The starting design is a nanobody that sits against an EVE domain-containing protein mainly through its CDR2 and CDR3 loops. All structures and binding outcomes here are computed, not measured.

Target sequence: MPYFLFKTEPDVYSFDNFLHDQETIWDNVTNPQAVKFLREMPKGTKWIFYHTGDERRAVGTGTVLSVDPTDPKVPIVKVKVGKPLKTPKTLAEIKANPIFAQSPLVIIGRLSVVPLTEDQWDWFLILQLQIEDRRS

Starting nanobody, numbered sequentially along the chain: DVQLVESGGGLVQAGGSLRLSCAASGFTEEILPMYWGRQAPGKGREWVSDIEGDSGSTYYASSVKGRFTISRDNAKNTLYLQMNNLKPEDTALYYCVKFLYNSLTLRPVWGQGTQVTVSS

In the binder's CDR2, Asp50 and Glu52 form salt bridges with target Arg110, and Tyr59 lies against it. Binder Tyr35, Phe99, Pro108 and Trp110 cover the patch around target Ile107 and Ile108. Binder Tyr101, Leu104 and Leu106 surround target Phe37, with the tyrosine hydrogen-bonding to target Glu40. Each variant below changes the parent sequence, meaning the best binder design so far.

The Glu52→Asp variant brings no predicted gain or loss, so the parent sequence stays. The shorter acid still reaches target Arg110 and keeps the salt bridge.

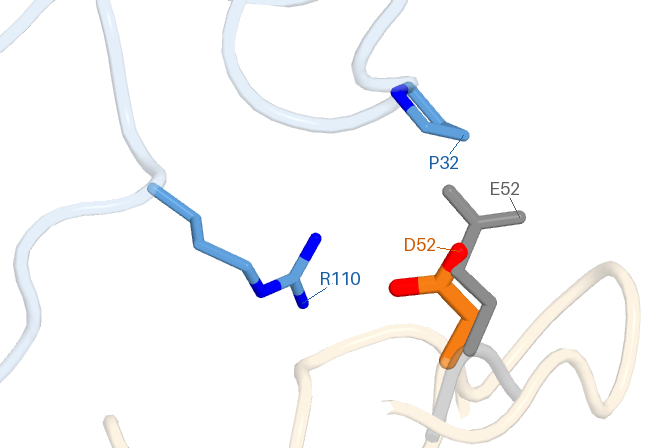
Glu52→Asp beside target Pro32 and Arg110, with the old side chain gray, the new one orange and target residues blue. These views use one predicted model apiece and draw its polar contacts as dashes; the text counts only contacts that most of the models share.

The way I read the prediction, Tyr59→Phe/Phe99→Ile is a large loss for binding. It removes a hydroxyl near target Arg110 and a ring that rests on target Pro104, Ile107 and Ile108. The variant cannot be placed reliably, and neither change can be singled out.

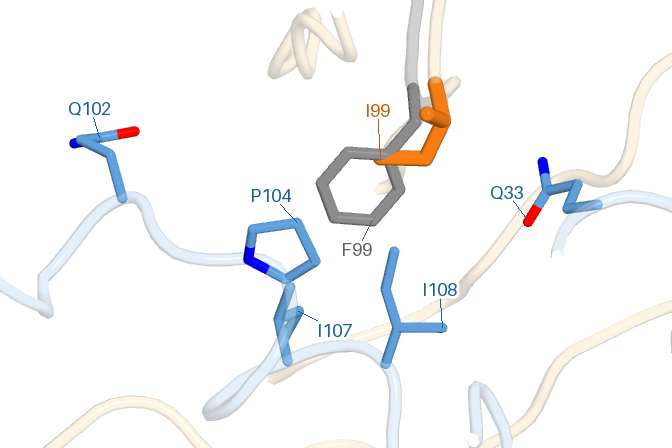
Phe99→Ile near target Pro104, Ile107 and Ile108.

As a variant of the parent sequence, Asp50→Gln/Leu106→Gln is predicted to be a far weaker binder. Its binding geometry is uncertain, but losing a charge beside target Arg110 could hurt, as could putting a polar amide against target Phe37, Pro104 and Pro115.

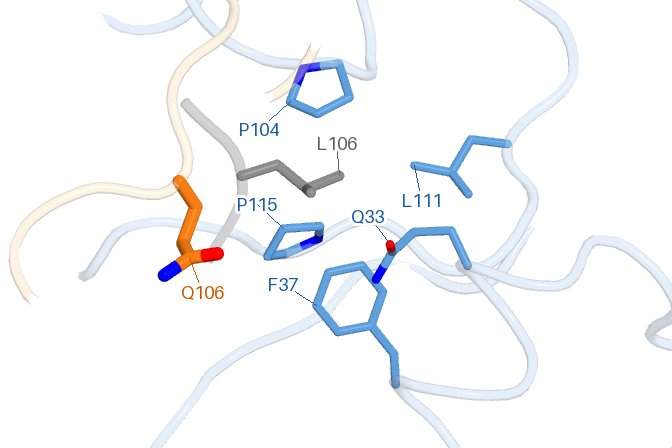
Leu106→Gln, laid onto the parent's pose, near target Phe37, Pro104 and Pro115.

Consider Pro108→Leu, which sharply worsens predicted binding. The binder's proline fits against target Gln102 and Ile107, and no dependable complex emerges without it. Its compact ring may suit that space, or its rigidity may hold CDR3 in shape.

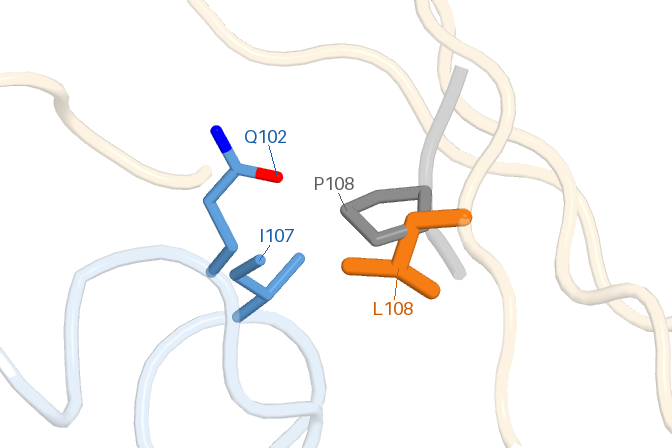
Pro108→Leu beside target Gln102 and Ile107.

Under Glu52→Asp/Gly53→Ala/Phe99→Leu, the interface is expected to become weaker. There is no trustworthy arrangement to inspect. Since Asp52 alone is neutral, suspicion falls on the combination or on the other two changes, which restrict a glycine with no stable target contact and reshape the side chain facing target Ile107 and Ile108.

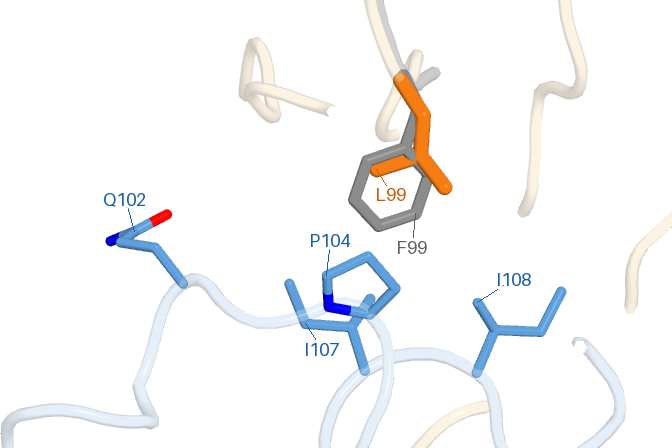
Phe99→Leu near target Pro104, Ile107 and Ile108.

The Tyr59→Phe/Leu106→Glu variant is likely to bind far less avidly than the parent sequence. Its placement is unresolved, though burying a carboxylate beside target Phe37 is plausibly costly. The missing tyrosine hydroxyl may also contribute.

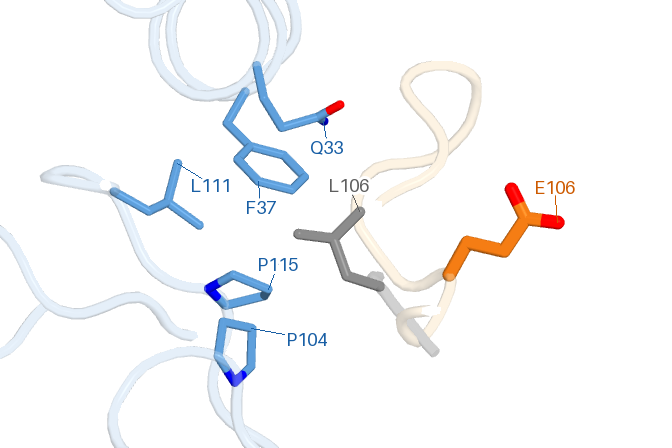
Leu106→Glu near target Phe37, Pro104 and Pro115.

The Pro33→Phe variant is a keeper, predicted to bind better, and becomes the parent sequence. Where this CDR1 proline makes no lasting contact, phenylalanine reaches target Gln33, Ile108, Arg110 and Leu111, probably covering unused nonpolar surface. Binder Glu30 also gains a salt bridge to target Lys36, and binder Leu32 and Tyr35 add packing, although binder Leu106 leaves target Gln33.

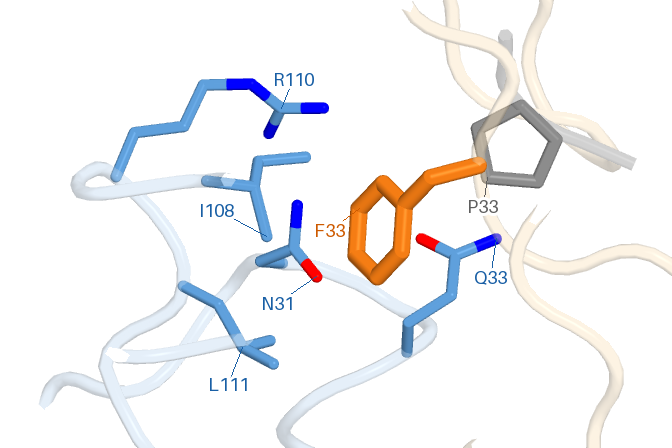
Pro33→Phe among target Gln33, Ile108, Arg110 and Leu111.

As I see it, Leu32→Ala/Glu52→Asp/Tyr101→Arg is a predicted gain, and all three changes carry forward. Arginine turns the hydrogen bond with target Glu40 into a salt bridge. Alanine keeps target Gln33 but gives up target Phe37, while the aspartate moves from target Asn31 and Arg110 to target Pro32. Binder Asp54 gains a hydrogen bond to target Gln33. Which trade pays is unclear.

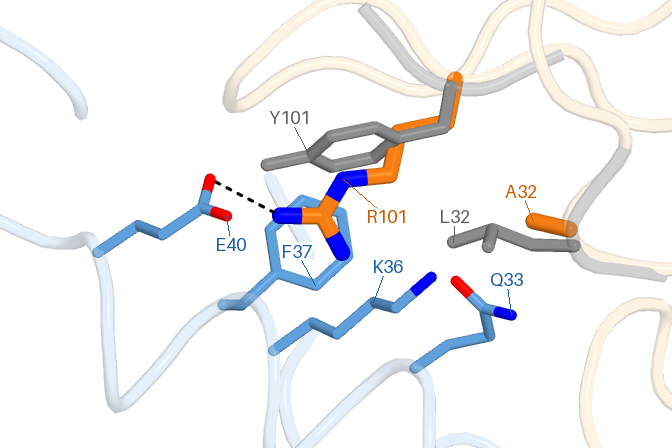
Tyr101→Arg and Leu32→Ala near target Gln33, Lys36, Phe37 and Glu40.

Relative to this parent sequence, Ala32→Tyr/Phe33→Trp/Asp52→Leu is modelled as a much weaker binder. Tyrosine finds no steady partner, tryptophan loses the contact with target Arg110, and leucine only grazes target Asn31 and Arg110. The hydrogen bond from binder Asp54 also disappears. Despite new packing by binder Trp47 and Leu104, the bulkier, less acidic set seems to fit poorly.

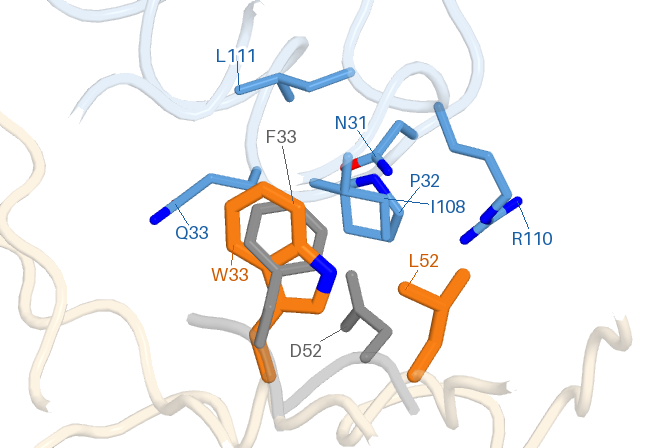
Phe33→Trp and Asp52→Leu near target Asn31, Gln33, Ile108 and Arg110.

Take Phe33→Val/Tyr35→Val/Phe99→Ile, which improves computed binding and becomes the parent sequence. Three aromatics give way to smaller branched side chains, each touching only target Ile108. The tyrosine's hydrogen bond to the backbone of target Ile107 goes, while binder Pro108 picks up packing against that residue. The thinner contacts do not explain the gain; perhaps the cluster is less crowded.

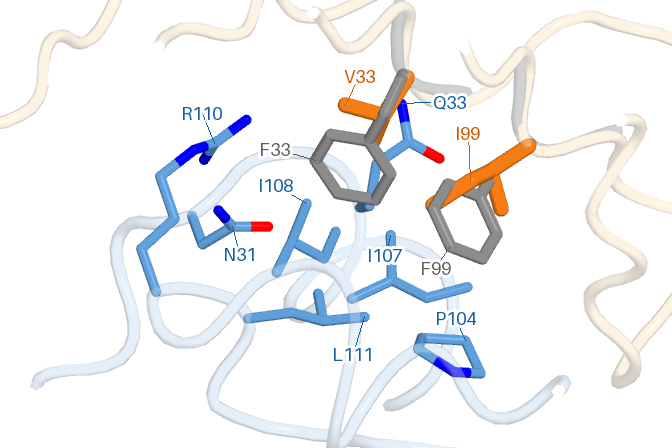
Phe33→Val and Phe99→Ile around target Ile107 and Ile108.

With Ala32→Phe/Val33→Ala/Pro108→Arg, the interface is expected to become far weaker. No credible docking results. The change at binder Pro108 echoes the earlier leucine substitution, though extra bulk beside target Gln33 or less cover on target Ile108 could also matter.

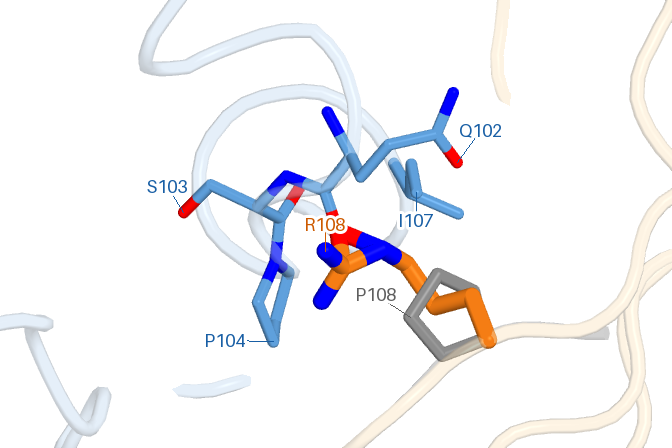
Pro108→Arg near target Gln102, Pro104 and Ile107.

The Asp52→Leu/Tyr59→Met/Arg101→His variant is predicted to bind much less avidly than the parent sequence. Leucine and methionine both lie against target Arg110, but an acid near that positive charge is gone. Histidine hydrogen-bonds to target Gln33 and does not engage target Glu40. Binder Ser57 gains hydrogen bonds, yet binder Asp50, Ile99 and Leu104 lose packing, so the cost may be widely spread.

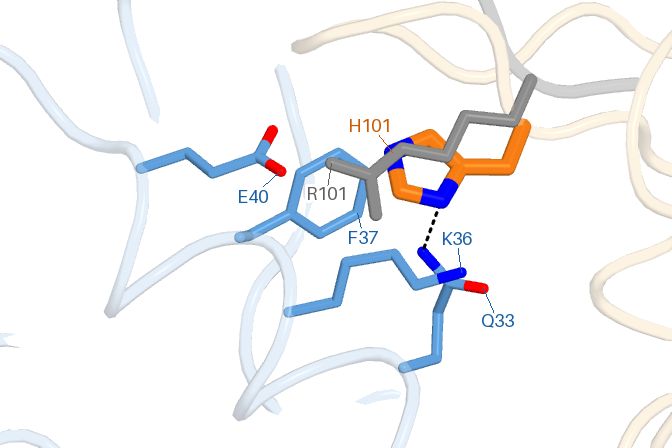
Arg101→His near target Gln33, Lys36, Phe37 and Glu40.

The Asp50→Thr/Gly53→Glu/Arg101→Leu variant is one to drop, with far worse predicted binding. Its position on the target is uncertain. It removes the charges behind salt bridges to target Arg110 and Glu40, a plausible cause, and replacing the glycine may strain CDR2.

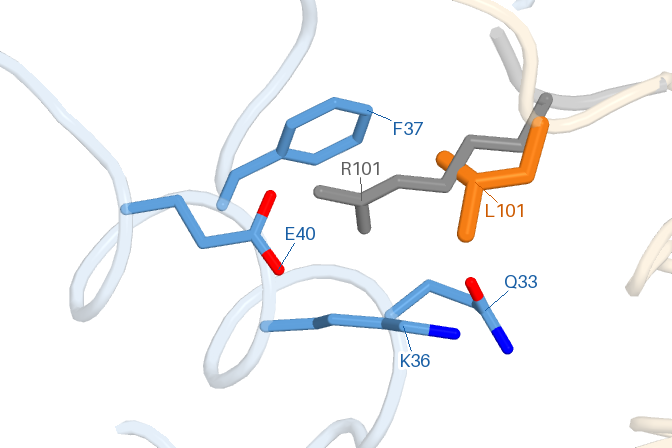
Arg101→Leu, laid onto the parent's pose, near target Lys36, Phe37 and Glu40.

I read Val33→Phe/Arg101→Tyr as a gain for modelled binding, and both changes are kept. Phenylalanine again spans target Gln33, Ile108, Arg110 and Leu111. Tyrosine hydrogen-bonds to target Glu40 without placing a positive charge next to target Lys36, as arginine does. Either could help, and both restored residues now have different neighbours than before.

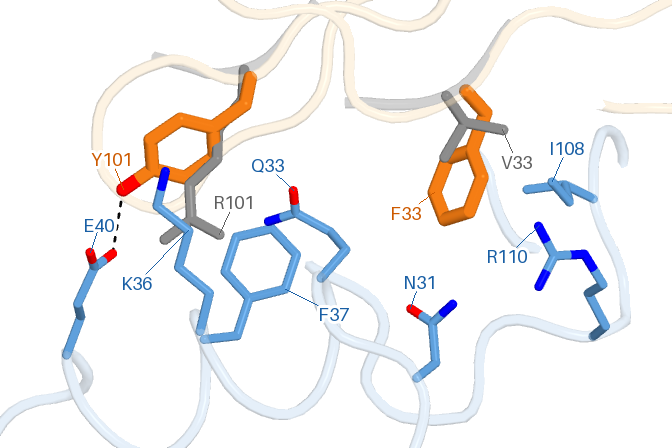
Arg101→Tyr and Val33→Phe near target Lys36, Glu40, Ile108 and Arg110.

As a variant of that parent sequence, Phe33→Ala/Asp52→Glu/Asn102→Arg is a far weaker binder in the prediction. Alanine merely brushes target Ile108 and Arg110. Glutamate preserves the bonds to target Asn31 and Arg110, and binder position 102 has no stable contact before or after. The lost ring is the likeliest cause, though it is not tested alone here.

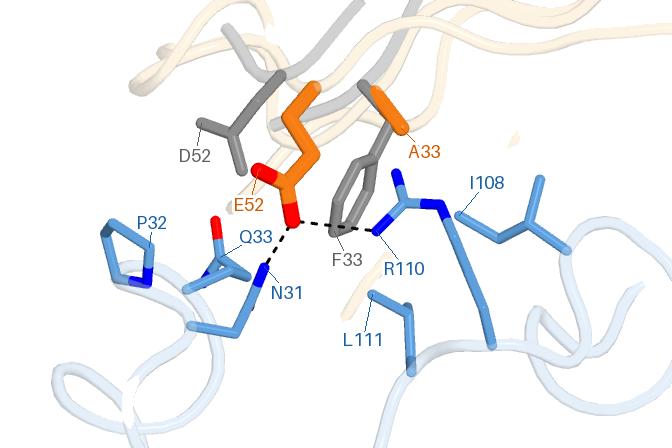
Phe33→Ala and Asp52→Glu near target Asn31, Ile108 and Arg110.

The best design overall is therefore the Val33→Phe/Arg101→Tyr variant. It differs from the start by Leu32→Ala/Pro33→Phe/Tyr35→Val/Glu52→Asp/Phe99→Ile and is predicted to bind far better, with a confidently modelled interface.

Final sequence: DVQLVESGGGLVQAGGSLRLSCAASGFTEEIAFMVWGRQAPGKGREWVSDIDGDSGSTYYASSVKGRFTISRDNAKNTLYLQMNNLKPEDTALYYCVKILYNSLTLRPVWGQGTQVTVSS

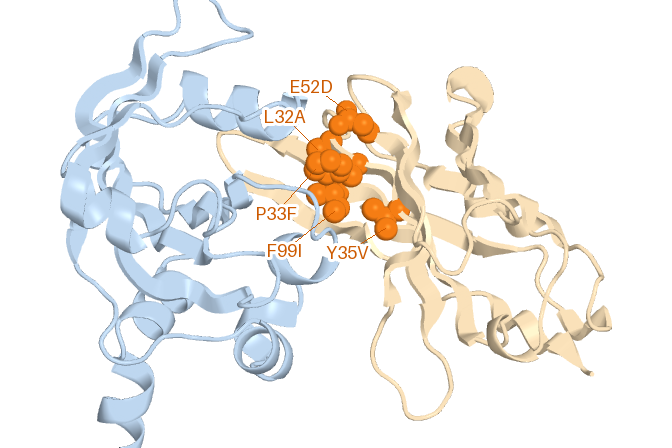
The final complex, with the target pale blue, the binder pale orange and side chains that differ from the start as orange spheres.

For this target, the predictions favor a hydrophobic centre with well-matched polar edges. Phenylalanine at binder position 33, against target Ile108 and Leu111, is the only gain shown by a single change. Binder Leu104 and Leu106 cover the nonpolar surface around target Phe4, Phe37 and Met41, while binder Pro108 and Trp110 meet target Gln102 and Ile107. At the edges, target Arg110 suits binder Asp50, Tyr59 and either acid at position 52. Binder position 101 does best with a side chain that bonds to target Glu40, whether tyrosine or arginine. Compact residues at binder positions 32, 35 and 99 are favored in combination, but context matters, since Ile99 appears in both a gain and a large loss.

The clearest thing to avoid is replacing binder Pro108. On the weaker evidence of combined changes, the predictions also disfavor polar residues at binder position 106, aromatics at 32, replacing Gly53 or Tyr59, and removing the acids at 50 and 52.